Substitutions in a minibinder against a transglutaminase-like cysteine peptidase

The target is a transglutaminase-like cysteine peptidase from Burkholderiales, and the sequence used here may represent a single domain of the protein.

Target sequence: MLRRAFALGLAACTCAGVGVSARAATAPLQAAAERFLRLAQLLRGLPGAERGTALNRWVNQLVDYTPDLSSCGRRDCWQTPAETLASGQGDCEDYAIVKYFLLDACGSAGCARLVYARCERAALVGESPAHVVVIADARAADPLVLDCVGAPPAPLSHRPDLRPVFSFDTHGLWRGVSQEQLGDAAVRLLPWRGVLQRWSQQQHPGLQAS

The site spans helices and loops of the target. One helical stretch supplies Arg35, Arg38, Leu39 and Leu42, and another supplies Arg57, Trp58, Asn60, Gln61 and Leu62. The loop from Val63 to Pro67 and a further loop residue, Gly88, complete the surface.

The starting design is a minibinder of 74 residues: MTEEEYNEAIRKIKELLFDVITSDDDLEKKRMYIREILGYLDYIEKNSGGFIKDRRFKHLLRVAEEMKEEVGLD

It meets the target with its first and third helices. Each candidate is made from the template, meaning the best design so far, and is compared with it. All structures and binding outcomes described here are computed, not measured.

1. Is the pair of substitutions F18M and R55V harmful or helpful? Harmful, by prediction. In the template, Phe18 on binder helix 1 rests against target Arg35, Arg38, Leu39 and Leu62, while Arg55 on binder helix 3 lies against target Pro67. Met18 keeps most of these neighbours but loses Arg38, and the short Val55 makes no lasting contact with the target. A flexible methionine probably covers the patch less fully than a broad ring, although either substitution could account for the decline. The starting design remains the template.

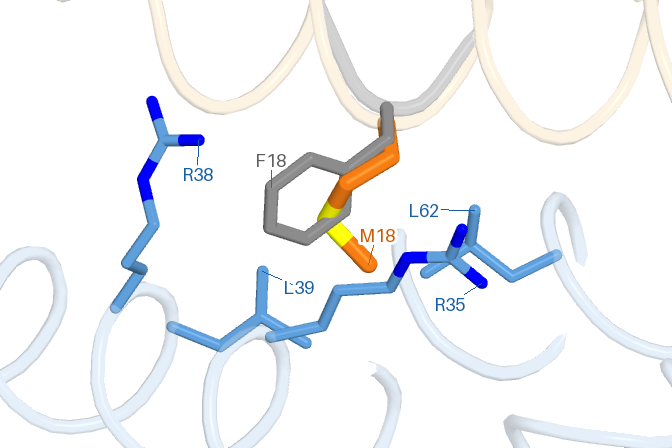
The binder's F18M substitution beside target Arg35, Arg38, Leu39 and Leu62, with the old side chain in gray, the new one in orange and target residues in blue. These views use one predicted model apiece and draw its polar contacts as dashes; the description keeps to bonds found in a majority of the models.

2. Does R56F impair binding to the target? Yes, predicted binding is severely impaired. Arg56 on binder helix 3 lies against target Asp64, and Phe56 does too. Nearby, however, binder Arg55 loses its contact with target Pro67, and binder His59 no longer packs against target Gln61. A positive side chain is a more natural neighbour for aspartate than a nonpolar ring, so the likely cost is a poorer charge match together with a disturbed fit along this part of the helix. Arg56 is kept.

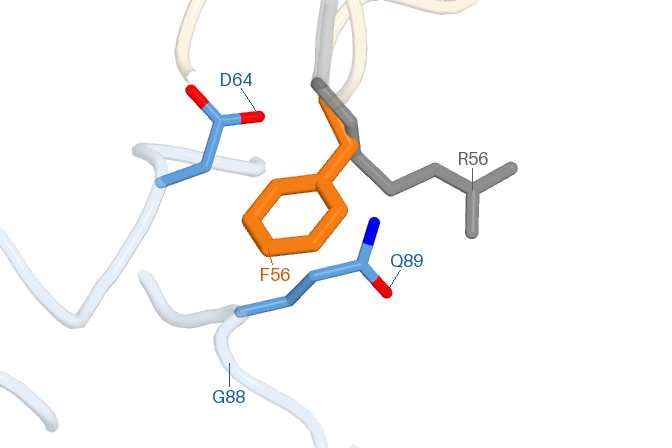
The binder's R56F substitution with target Asp64, Gly88 and Gln89.

3. Do F18D and T22Y compromise binding relative to the template? Yes, they are predicted to compromise it greatly. On binder helix 1, Phe18 covers target Leu39, Leu62, Arg35 and Arg38, and Thr22 also touches Arg38. The candidate cannot be placed reliably on the target, so its contacts are unknown. Aspartate might seem a good partner for the arginines, but it removes a large nonpolar surface and would bring a charge close to the leucines. That is a plausible cause, though the bulk of Tyr22 may contribute. Neither substitution is carried forward.

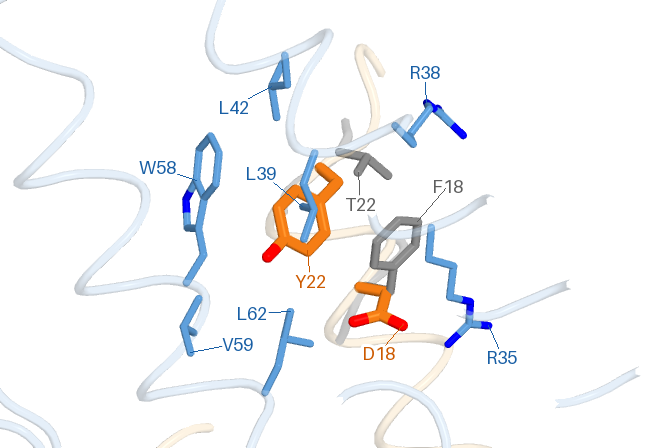
T22Y and F18D, with the candidate laid onto the template's pose, near target residues including Arg35, Arg38, Leu39 and Leu62.

4. Is the candidate with F18E and H59W a stronger binder than the template? No, it is predicted to be far weaker, and no trustworthy bound arrangement emerges. In the template, His59 on binder helix 3 hydrogen-bonds to the backbone of target Gln61 and Val63 and sits against Gln61 and Asp64. Tryptophan may be too large to fit so near the target's main chain, while glutamate in place of binder Phe18 would again put a charge by the target leucines. With both helices altered, the blame cannot be divided. The template stays as it is.

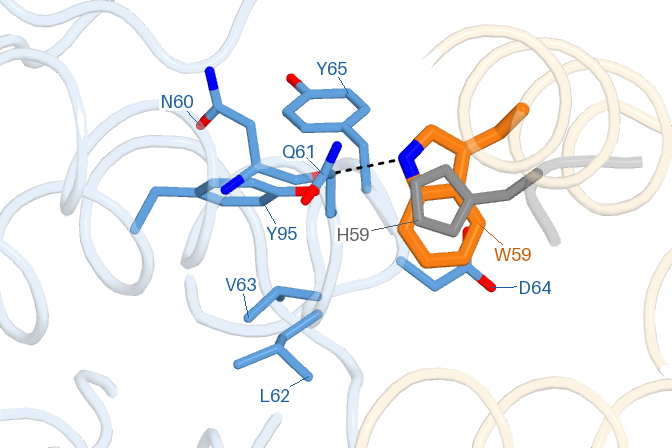
The binder's H59W substitution beside the target segment from Asn60 to Tyr65, with target Tyr95 also drawn.

5. Are L17I and T22I together harmful or helpful? Helpful, according to the prediction. Both lie on binder helix 1. Leu17 only grazes target Gln61 and Leu62, whereas Ile17 settles against both, suggesting that branching closer to the backbone suits this spot. At binder position 22, threonine's contact with target Arg38 gives way to light contacts between isoleucine and target Arg38, Leu39 and Leu42. Closer packing at 17 and a more nonpolar surface at 22 could each help, and neither is tested alone. This candidate becomes the template, carrying both substitutions forward.

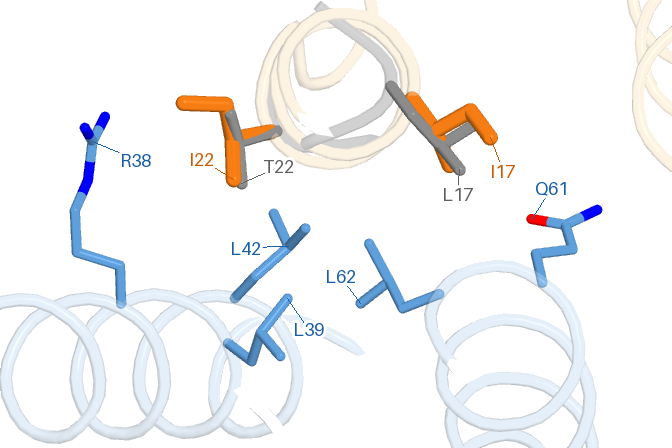
The binder's T22I and L17I substitutions with target Arg38, Leu39, Leu42, Gln61 and Leu62.

6. Do M32K and K58L impair binding to the target? No, predicted binding is left about the same. Binder position 32 is on helix 2 and position 58 on helix 3, and neither engages the target consistently before or after the change. One gains a charge and the other loses one, which presumably matters little because neither forms part of the interface. With no clear gain, the substitutions are not adopted.

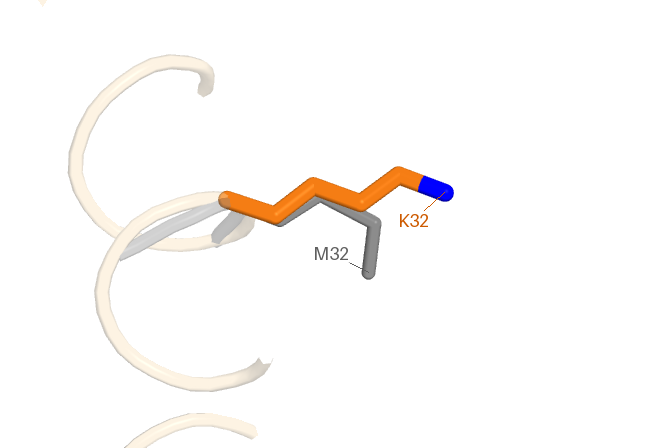
The binder's M32K substitution, with the old binder laid onto the new pose and no target residue near enough to draw.

7. Do E66Q and M67P compromise binding relative to the template? Yes, the computed loss is large. On helix 3 of the template, Glu66 hydrogen-bonds to target Gln61 and Met67 brushes the same residue. The candidate has no dependable placement from which to read new contacts. Glutamine can still form hydrogen bonds, but proline lacks the backbone NH that a helix uses and tends to bend or break it. Pro67 is therefore the likelier culprit on chemical grounds, though the pair does not isolate it. Both substitutions are dropped.

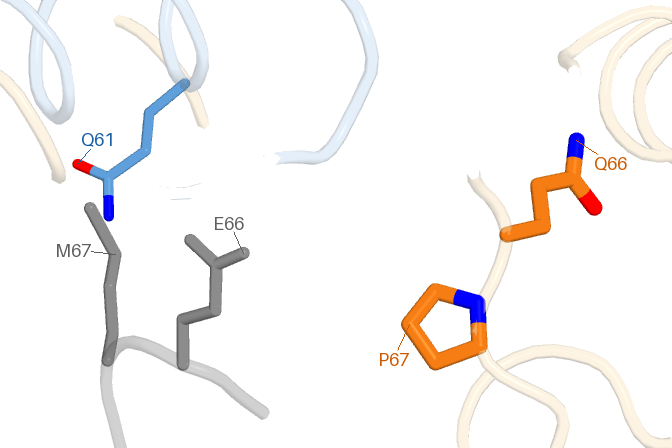
E66Q and M67P near target Gln61, with the candidate laid onto the template's pose.

8. Is the candidate with F18Y and I21D a stronger binder than the template? No, it is expected to be much weaker, and its position on the target is uncertain. Ile21 on binder helix 1 normally nestles against target Trp58 and Leu62, next to the patch covered by binder Phe18. Burying an aspartate there would strip water from a charge with little in return. Tyr18 keeps an aromatic ring but adds a hydroxyl that needs room and a partner. Asp21 looks the more disruptive, but this candidate cannot show whether Tyr18 alone is tolerated. The template is unchanged.

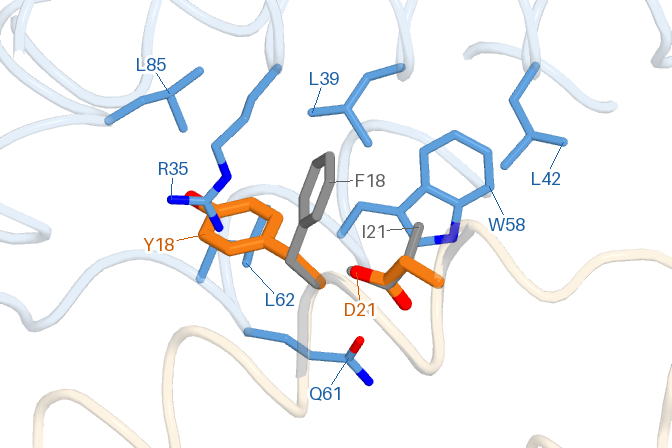
F18Y and I21D, with the candidate laid onto the template's pose, among target residues including Arg35, Leu39, Trp58 and Leu62.

9. Is I21F harmful or helpful? Very harmful, the prediction indicates. Binder Phe21 keeps isoleucine's contacts with target Trp58 and Leu62 and also reaches Leu39 and Gln61. On helix 3, meanwhile, binder His59 loses its hydrogen bond to the backbone of target Val63 and its contact with Asp64. One reading is that the ring is too bulky for this space and alters how the binder sits. A side chain can touch more of the target and still fit it less well. Ile21 stays.

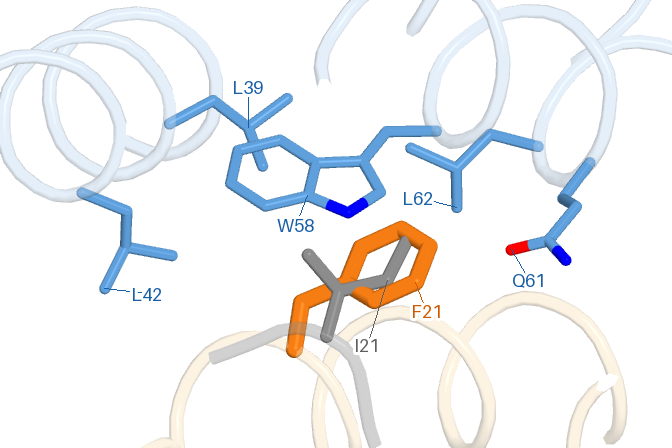
The binder's I21F substitution with target Leu39, Leu42, Trp58, Gln61 and Leu62.

10. Do R55L and V63L compromise binding relative to the template? Yes, modelled binding is weaker. Both are on binder helix 3. In the template, Arg55 hydrogen-bonds to the backbone of target Tyr65 and leans on Pro67, and Leu55 does neither. Binder Leu63 touches target Gln61 as the valine does. Elsewhere, binder His59 loses its hydrogen bonds to the backbone of target Gln61 and Val63, while binder Lys14 switches its backbone partner from target Gly88 to Gln61 and gains contact with Leu62. This suggests a shift along the target loop, which either the missing arginine or the larger residue at 63 could cause. Neither substitution is retained.

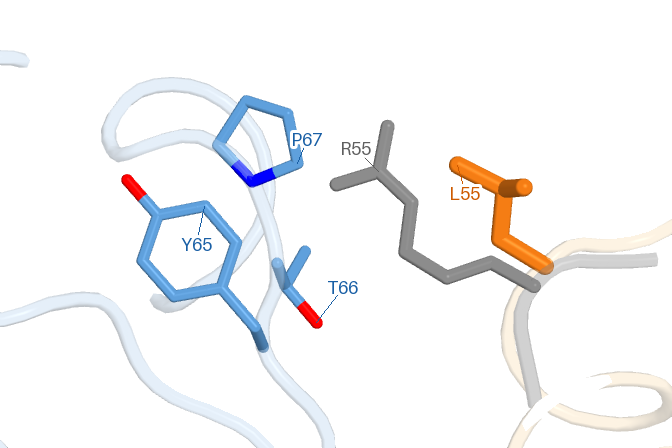
The binder's R55L substitution beside target Tyr65, Thr66 and Pro67.

11. Is the candidate with I17L and F18R a stronger binder than the template? No, it is computed to be far weaker, with no reliable bound structure. I17L restores the starting leucine in place of a binder residue that fits against target Gln61 and Leu62. F18R would put a positive charge near target Arg35 and Arg38 and take the ring away from Leu39 and Leu62. Since the starting design forms a modelled interface with Leu17, repulsion and lost packing at position 18 seem the larger problem. The template is kept.

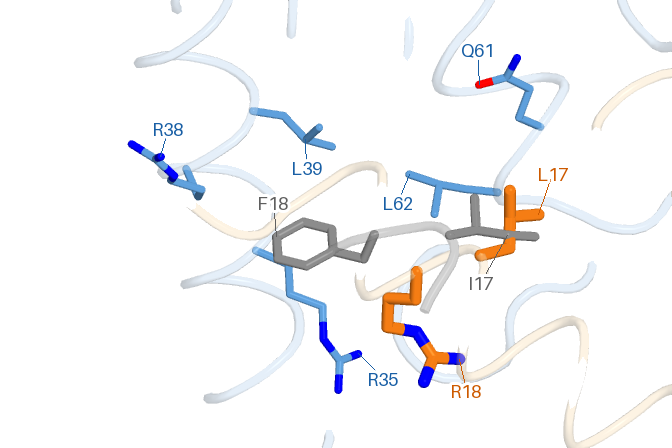
The binder's F18R and I17L substitutions with target Arg35, Arg38, Leu39, Gln61 and Leu62.

12. Does I21K impair binding to the target? Yes, predicted binding falls sharply. Binder Lys21 still lies against target Trp58 and makes a hydrogen bond to Gln61, but it gives up isoleucine's contact with Leu62. Binder Ile22 gains packing against target Leu42, while binder His59 loses its bond to the backbone of target Gln61. The new contacts apparently cannot repay the loss of a snug nonpolar fit and the cost of holding a charge beside a hydrophobic surface. The substitution is discarded.

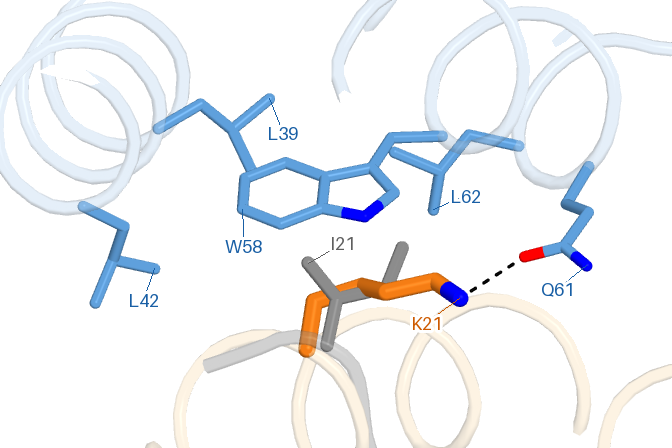
The binder's I21K substitution among target Leu39, Leu42, Trp58, Gln61 and Leu62.

13. Is I21S harmful or helpful? Strongly harmful, by prediction. Where binder Ile21 sits firmly against target Trp58 and Leu62, the small, polar Ser21 only skims Trp58 and Leu42. No other contact changes appear, so lost hydrophobic packing is the simplest explanation. Taken with the phenylalanine, lysine and aspartate candidates, this suggests that position 21 needs both nonpolar character and a size close to that of isoleucine. The template keeps Ile21.

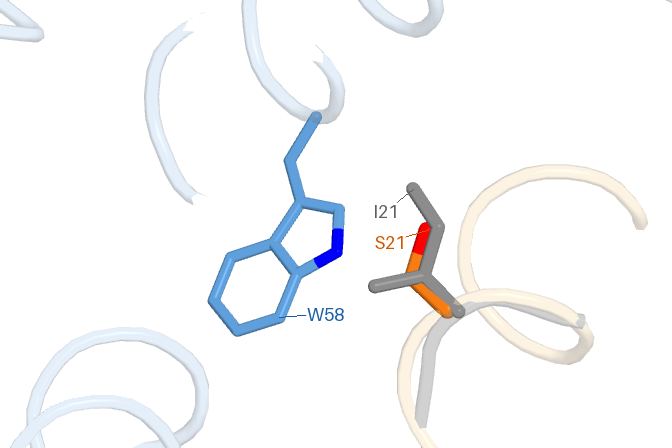
The binder's I21S substitution beside target Trp58, with the old binder laid onto the new pose.

14. Do I17M and F18A compromise binding relative to the template? Yes, by a wide predicted margin. Binder Met17 only just reaches target Leu62, whereas Ile17 fits against both Gln61 and Leu62. Binder Ala18 retains target Leu62 but loses Arg35, Arg38 and Leu39. Farther away, binder Arg55 loses its bond to the backbone of target Tyr65. Neither substitution adds a charge, so thinning the packing of helix 1 seems enough to do serious damage, although the share of each is unknown. Neither is carried forward.

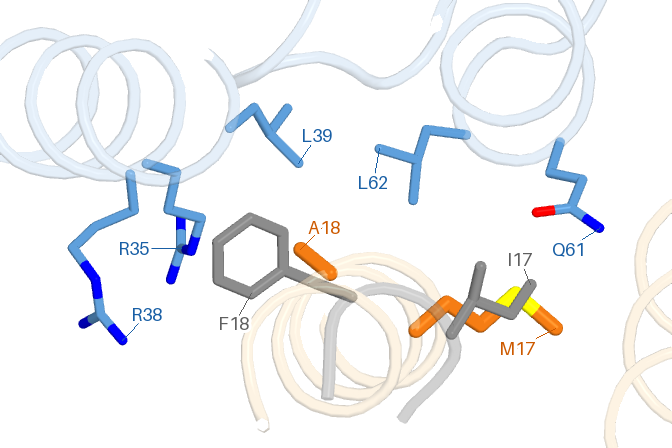
The binder's F18A and I17M substitutions with target Arg35, Arg38, Leu39, Gln61 and Leu62.

15. Is the M67Y candidate a stronger binder than the template? Yes, it is predicted to be stronger. Met67 on binder helix 3 makes only glancing contact with target Gln61. Tyr67 lies against both Arg57 and Gln61 of the target and hydrogen-bonds to Gln61. Tyrosine suits such long polar side chains, offering a flat face for packing and a hydroxyl for bonding. These gains apparently outweigh the losses: binder Glu66 no longer bonds to target Gln61, and binder His59 gives up its bond to the backbone of target Val63 and its contact with Asp64. The same His59 contacts disappear with I21F, so their loss alone is unlikely to explain that earlier result. M67Y is adopted.

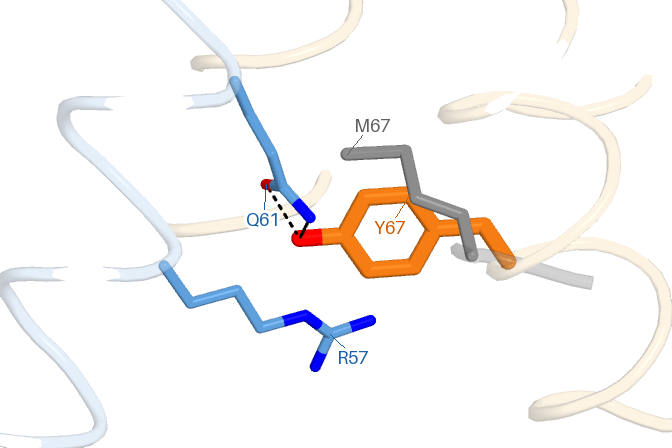
The binder's M67Y substitution with target Arg57 and Gln61.

The best design overall is candidate 15, which carries L17I, T22I and M67Y. It is predicted to bind far better than the starting design, and its interface is modelled with confidence.

Final sequence: MTEEEYNEAIRKIKELIFDVIISDDDLEKKRMYIREILGYLDYIEKNSGGFIKDRRFKHLLRVAEEYKEEVGLD

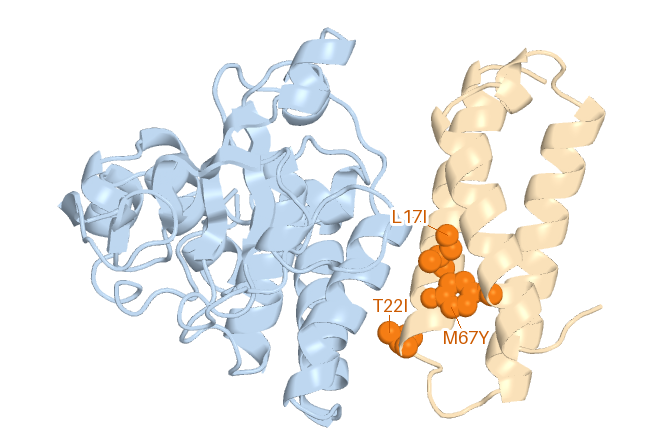
The whole final complex, with the target in pale blue, the binder in pale orange and the side chains that differ from the start as orange spheres.

The predictions favor a binder whose first helix presents a closely fitted nonpolar face to target Leu39, Trp58 and Leu62. The clearest preference is at binder position 21, where isoleucine does much better than larger, smaller or charged replacements. Binder Phe18 spans target Leu39, Leu62, Arg35 and Arg38, and every candidate that replaces it fares worse, though always with a second substitution present. Isoleucines at binder positions 17 and 22 are favored as a pair and finish against target Leu62 and Arg38, respectively.

Around that face, the predictions favor polar partners for the target's side chains and exposed backbone. Binder Lys14 forms a salt bridge with target Asp64, and binder Arg56 lies beside the same aspartate. Binder Arg55 and His59 hydrogen-bond to the target's main chain. Farther along helix 3, binder Val63 touches target Gln61, binder Tyr67 combines packing against target Arg57 and Gln61 with a hydrogen bond, and binder Glu70 pairs with target Arg57. Among these, only Arg56 and Tyr67 are supported by single substitutions, and Lys14 and Glu70 are never varied. The predictions argue against placing charge in the nonpolar face, overfilling or hollowing out binder position 21, exchanging the loop-facing arginines for nonpolar residues and, probably, putting proline in helix 3.